# A helical minibinder against translation initiation factor IF-3

The starting design is an 85-residue minibinder that lays its second and third helices against translation initiation factor IF-3 from an unclassified Eubacteriales bacterium. The target sequence may cover only one domain. All structures and binding effects described here come from computation, and none has been measured.

Target sequence: MKELLINEQIKAKEVRLFDQNGESVGVIPIKDALQKAEEVQLDLIAISPTAQPIVCKIMDYGKYRFELIKKEKEAKKKQKLIVIKEIKMSPSIEKHDIDIKINRAIKFLQDDCKLRICVQFKGREMAHRDIGYKILKAFMESISEYGVNDKAPMNEGNSLVINVEPKK

Starting binder sequence: QSDEERIEEIRRAMRRLYRKYERPFRRFAESGNEYARVIFEIIQEDLEQLENTEDLEVARRVASRLRRQTRQLLAALRRARRARQ

The binder's second helix meets a helix of the target. Binder Glu34, Tyr35, Val38, Ile39 and Ile42 cover a patch formed by target Tyr61, Gly62, Arg65, Phe66 and Ile69. Alongside, binder Glu34 pairs with target Lys73, and binder Glu41 and Glu45 with target Arg65.

The third helix offers positive charge. Binder Arg61 forms salt bridges with target Glu8 and Glu38, binder Arg65 with target Asp43, and binder Arg68 with target Asp43 and Asp60. Both chains thus have an Arg65. Substitutions always refer to the binder and are made on the running best, initially the starting design.

## Gln1→Met, Glu34→Asp and Ile39→Gln

In silico, Gln1→Met, Glu34→Asp and Ile39→Gln together should raise affinity for the target. Position 1 has no lasting contact in either form. The shorter Asp34 keeps the salt bridge to target Lys73 but no longer rests on target Phe66. Gln39 sits against target Gly62, as isoleucine did, and adds a hydrogen bond to its backbone. Glycine leaves the main chain accessible, so this bond is a plausible benefit, though no substitution is tested alone. All three are carried forward.

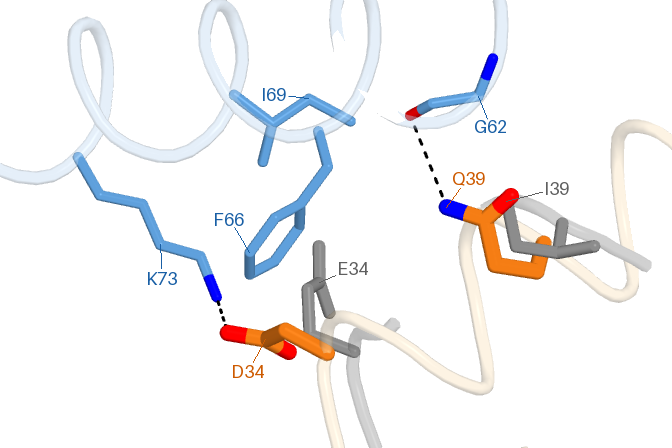
Glu34→Asp and Ile39→Gln beside target Gly62, Phe66, Ile69 and Lys73, with old side chains gray, new ones orange and target residues blue. Only one of the repeated predictions is pictured each time, with dashes for its possible hydrogen bonds; the text counts only contacts that most of the models share.

## Tyr35→Glu, Gln39→Glu and Glu45→Phe

Should Tyr35→Glu, Gln39→Glu and Glu45→Phe be adopted, the target is predicted to be held far more weakly. No reliable binding arrangement emerges. The design removes the ring lying on target Phe66, the amide bonded to target Gly62 and an acid paired with target Arg65. Any of these losses could matter.

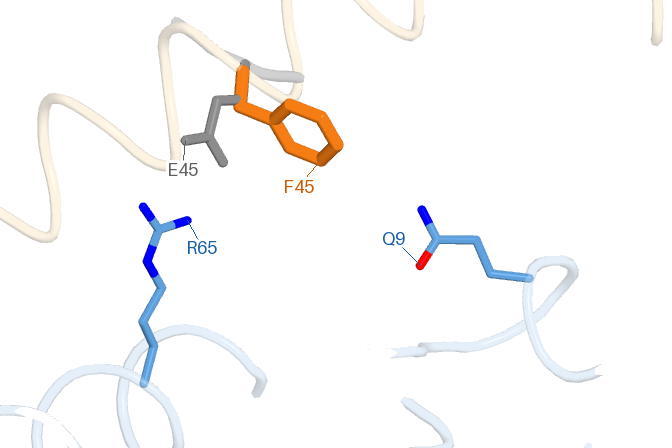
Glu45→Phe near target Gln9 and Arg65, with the variant overlaid on the earlier pose.

## Arg68→Lys

The Arg68→Lys variant has been compared with the running best, and its predicted binding is much worse. The binder cannot be placed with confidence. Arg68, on the third helix, bridges target Asp43 and Asp60 while hydrogen bonding to the backbone of target Gln41. Lysine preserves the charge, but its compact amino group probably cannot span these partners as the broad, flat guanidinium group does.

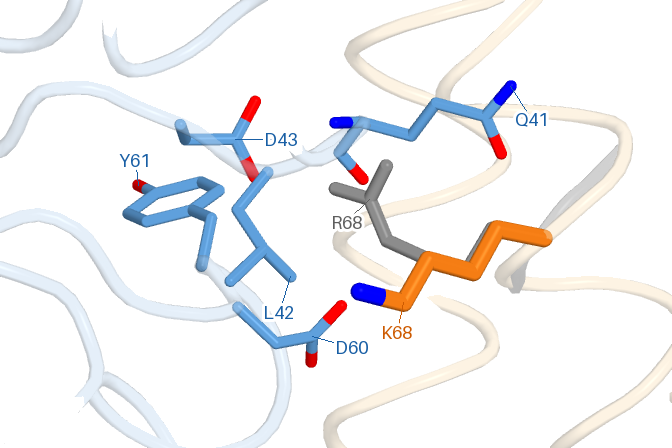
Arg68→Lys, superimposed on the earlier pose, among target Gln41, Leu42, Asp43, Asp60 and Tyr61.

## Glu45→Ala

Glu45→Ala likely disfavors complex formation, and strongly. The modelled complex becomes uncertain once the carboxylate that pairs with target Arg65 is gone. Alanine suits a helix and adds no bulk, so the missing salt bridge is the simplest explanation. Binder Glu41 is still present but apparently cannot compensate.

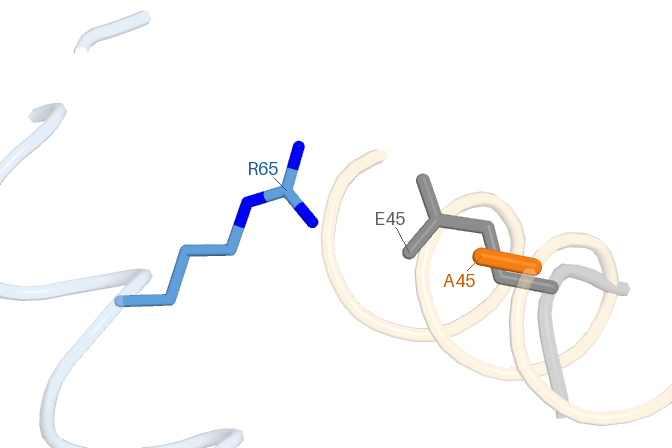
Glu45→Ala beside target Arg65.

## Ile42→Pro

In silico, Ile42→Pro should sharply lower affinity for the target. It yields no dependable pose. Ile42 lies in the second helix, against target Tyr61 and Arg65. Proline offers a different nonpolar shape and lacks the backbone NH needed for helical hydrogen bonding, so it may disturb both the local fit and the helix carrying the neighboring contacts.

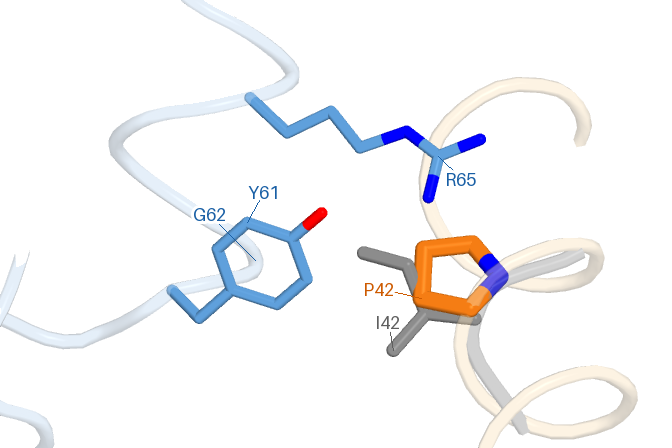
Ile42→Pro near target Tyr61, Gly62 and Arg65, shown on the earlier pose.

## Glu45→Tyr

Should Glu45→Tyr be adopted, the target is expected to be held much more weakly. The binder's position is again unresolved. An aromatic ring can stack against arginine, but tyrosine does not appear to replace the salt bridge to target Arg65. Small and large neutral residues now give similar results, which points to charge more than size.

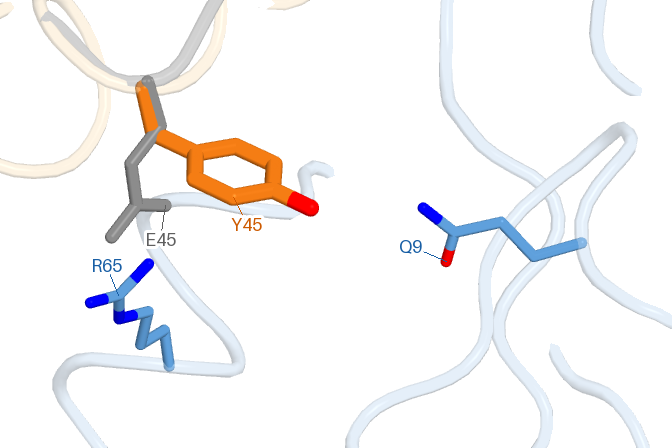
Glu45→Tyr overlaid on the earlier pose, with target Gln9 and Arg65.

## Tyr35→Glu

The Tyr35→Glu variant is predicted to bind worse than the running best. Glutamate still touches target Phe66, but a charged chain is probably a poorer partner for that ring than tyrosine. Elsewhere, binder Gln39 loses its packing and hydrogen bond with target Gly62, while binder Gln69 gains a hydrogen bond to target Asp60. The decline is smaller than when Gln39→Glu and Glu45→Phe accompanied this substitution, suggesting that one or both added to that loss.

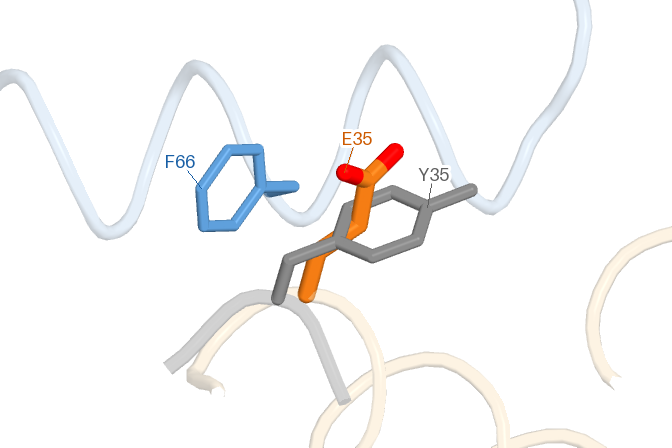
Tyr35→Glu beside target Phe66.

## Gln72→Asn

Gln72→Asn likely favors complex formation. This position on the third helix only grazes target Asp60, both before and after the amide side chain is shortened. The contacts do not explain the predicted gain. Asn72 joins the running best.

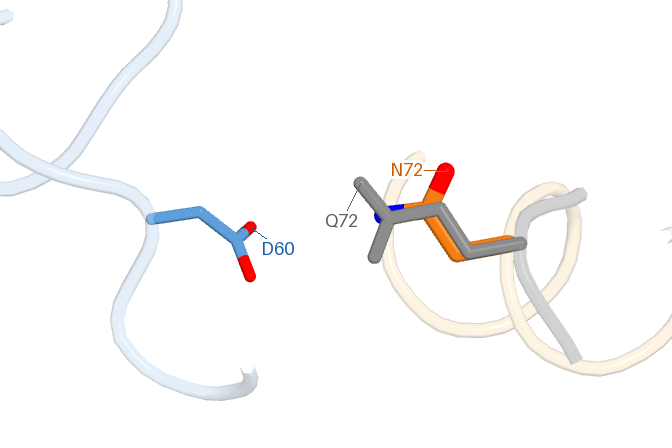
Gln72→Asn near target Asp60.

## Gln39→Asn, Ile42→Asp and Arg61→Asp

In silico, Gln39→Asn, Ile42→Asp and Arg61→Asp should greatly lower affinity for the target. No convincing complex is found. Asparagine may be too short to reach the backbone of target Gly62, and Asp42 puts a charge where isoleucine lay on target Tyr61. Arg61 rested on target Asn7 and paired with target Glu8 and Glu38, acids that would tend to repel aspartate. The individual effects cannot be separated.

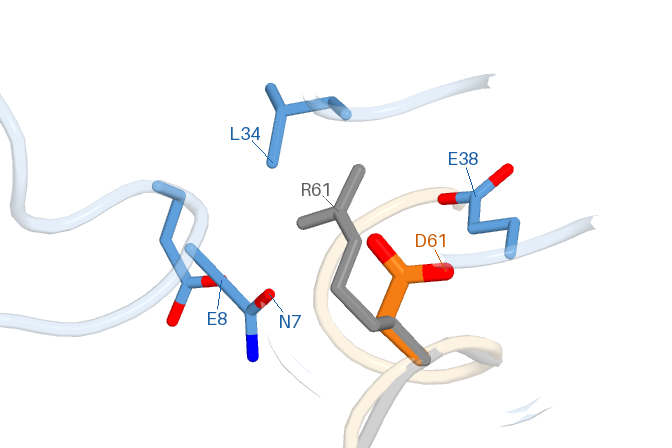
Arg61→Asp, placed on the earlier pose, with target Asn7, Glu8, Leu34 and Glu38.

## Glu45→Arg

Should Glu45→Arg be adopted, the modelled target will be held more weakly. The attraction to target Arg65 gives way to a close approach of positive charges. However, the new arginine also lies against target Glu3 and forms a salt bridge with it. That alternative partner may explain why reversing the charge costs less than introducing alanine or tyrosine.

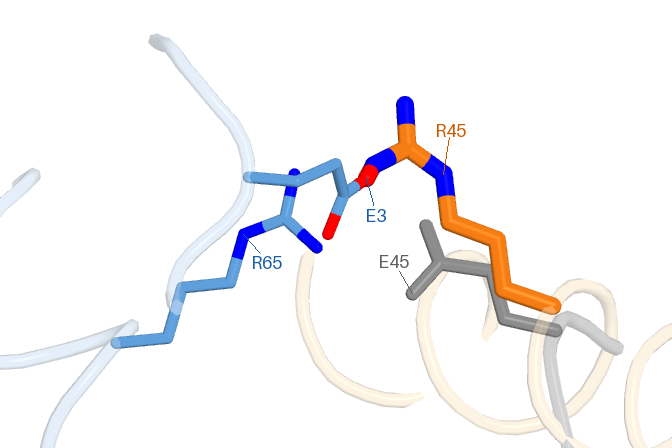
Glu45→Arg with target Glu3 and Arg65.

## Glu45→Gln, Gln69→Glu and Asn72→Gln

The variant combining Glu45→Gln, Gln69→Glu and Asn72→Gln is computed to bind far worse than the running best. Its placement is unreliable. Gln45 keeps glutamate's shape without the charge that attracts target Arg65, Glu69 brings an acid near target Asp60, and Gln72 undoes an earlier gain. The result fits a need for negative charge at position 45, although all three may contribute.

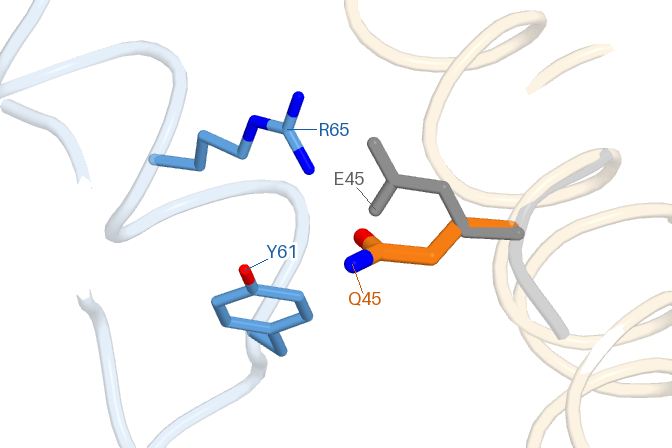
Glu45→Gln near target Tyr61 and Arg65, with the variant set on the earlier pose.

## Gln69→Thr

Gln69→Thr likely favors complex formation. Glutamine at this third-helix position only brushes target Asp60 and Gly62, and threonine makes no persistent contact at all. No new interaction accounts for the predicted improvement, though a shorter side chain may be easier to accommodate at the rim. Thr69 is carried forward.

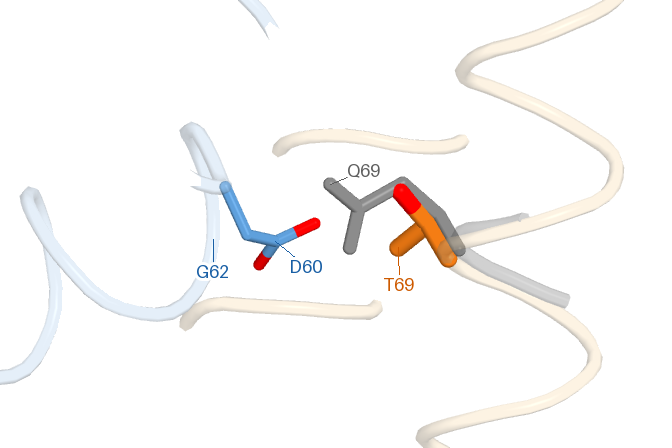
Gln69→Thr near target Asp60 and Gly62.

## Glu41→Gln, Leu47→Met and Ala75→Glu

In silico, Glu41→Gln, Leu47→Met and Ala75→Glu should not appreciably alter affinity for the target. Positions 47 and 75 remain out of regular contact. At position 41, a hydrogen bond to target Arg65 replaces the salt bridge. With Glu45 still supplying charge, a neutral polar partner seems adequate here, at least in this combination. The substitutions are not retained.

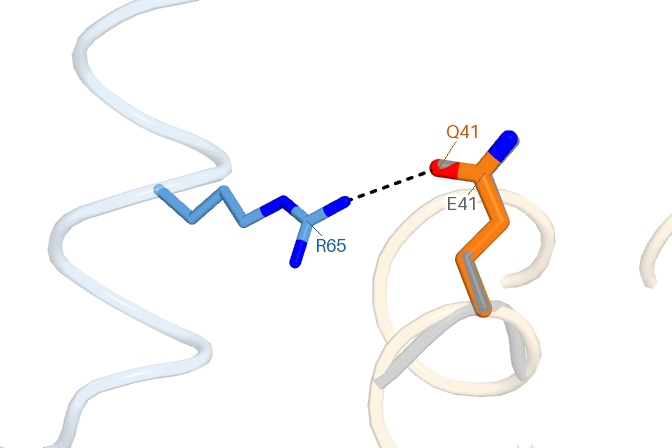
Glu41→Gln beside target Arg65.

## Ile42→Met

Should Ile42→Met be adopted, the target is predicted to be held more weakly. Methionine keeps the contacts with target Tyr61 and Arg65 and also reaches target Gly62, while binder Arg65 loses its packing against target Ile6. The longer, more flexible chain may seat the helices less well than branched isoleucine. Touching more of the target need not mean fitting it better.

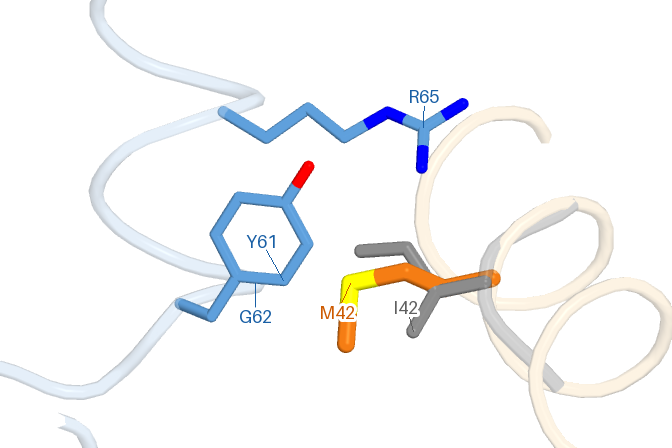
Ile42→Met against target Tyr61, Gly62 and Arg65.

## Leu66→Phe

The Leu66→Phe variant has been compared with the running best, and its predicted binding is about equivalent. Neither side chain at this third-helix position engages the target consistently, which probably explains the tolerance. The neighboring binder Arg65 gains packing against target Asp43, without evident benefit. Leu66 stays.

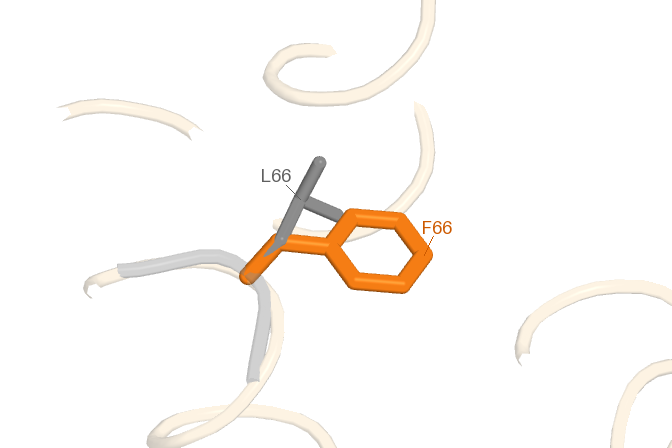
Leu66→Phe, with no target residue near enough to be shown.

## Arg37→Met, Gln39→Tyr and Arg68→Phe

Together, Arg37→Met, Gln39→Tyr and Arg68→Phe likely disfavor complex formation by a wide margin. No trustworthy pose results. Methionine removes a positive charge close to target Lys73, which might help by itself. Tyrosine, however, may crowd target Gly62. Phenylalanine could perhaps rest on target Leu42, as Arg68 does in the running best, but cannot supply its bonds to target Gln41, Asp43 and Asp60. No substitution can be singled out.

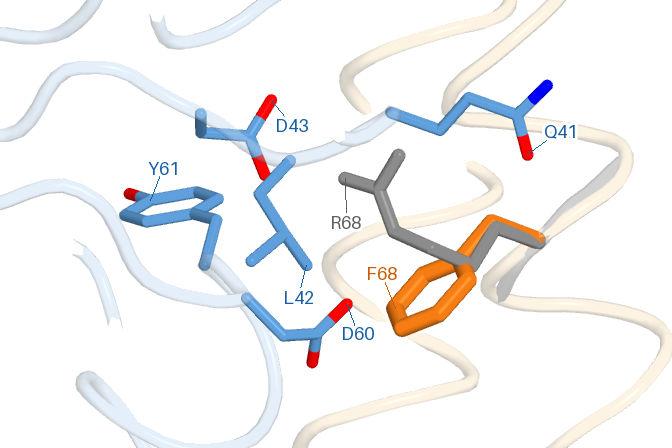
Arg68→Phe overlaid on the earlier pose, among target Gln41, Leu42, Asp43, Asp60 and Tyr61.

## Glu41→Ile, Arg65→Phe and Arg68→Glu

In silico, Glu41→Ile, Arg65→Phe and Arg68→Glu should lower affinity considerably. The binder finds no well-defined position. Ile41 offers no polar group to target Arg65. Binder Arg65 lay against target Ile6 and Tyr61 and paired with target Asp43, a salt bridge that phenylalanine cannot make. Glu68 would bring negative charge to target Asp43 and Asp60. Poor charge matching is a reasonable explanation for the combined result.

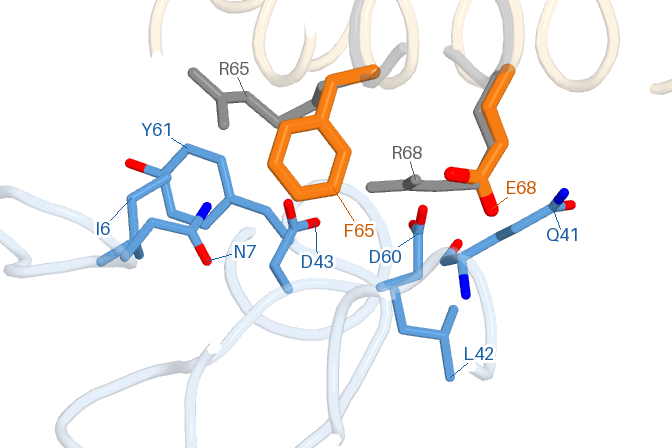
Arg65→Phe and Arg68→Glu on the earlier pose, with target residues including Ile6, Asp43, Asp60 and Tyr61.

## Val38→Thr

Should Val38→Thr be adopted, the target is expected to be held far more weakly. The predicted arrangement becomes doubtful. Val38, on the second helix, nestles against target Arg65 and Phe66. Threonine has nearly the same shape but exchanges a methyl group for a hydroxyl, so the loss suggests that this spot needs a nonpolar surface.

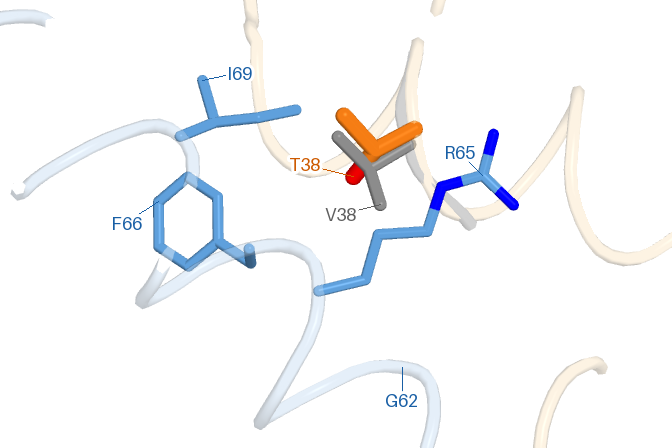
Val38→Thr superimposed on the earlier pose, beside target Gly62, Arg65, Phe66 and Ile69.

## The final design

The best design overall carries Gln1→Met, Glu34→Asp, Ile39→Gln, Gln69→Thr and Gln72→Asn. It is predicted to bind far better than the starting design, and its interface is modelled with confidence.

Final binder sequence: MSDEERIEEIRRAMRRLYRKYERPFRRFAESGNDYARVQFEIIQEDLEQLENTEDLEVARRVASRLRRTTRNLLAALRRARRARQ

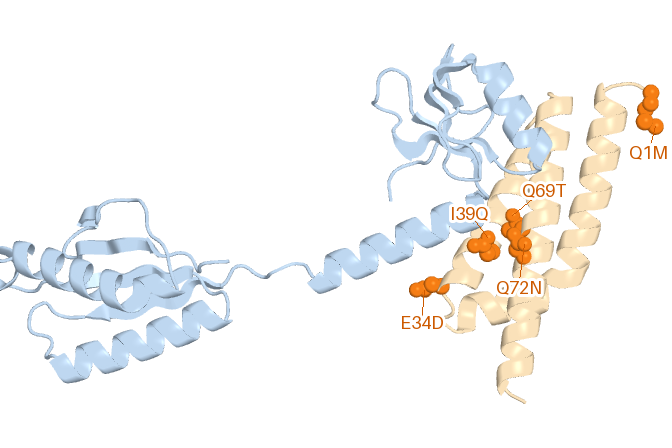
The final complex, with the target pale blue, the binder pale orange and side chains that differ from the start as orange spheres.

## What this target wants from a binder

The predictions favor close, largely nonpolar packing on the target's helix: binder Tyr35 on target Phe66, binder Val38 on target Arg65 and Phe66, and binder Ile42 on target Tyr61 and Arg65. They also favor binder Gln39 at the backbone of target Gly62 and binder Asp34 at target Lys73, though these were introduced only together, along with Met1.

Around this patch, the predictions favor matched charges. Binder position 45 needs an acid for target Arg65, whereas position 41 appears to tolerate an amide. Position 68 needs arginine for target Asp43 and Asp60, and lysine does not suffice. Binder Arg61 and Arg65 also meet target acids, but were changed only in combinations. At the rim, the shorter Thr69 and Asn72 are preferred for reasons the contacts leave open.

The substitutions to avoid, by these predictions, are those that remove the negative charge at 45 or the guanidinium group at 68, place an acid at 35 or a hydroxyl at 38, or exchange Ile42 for proline or methionine.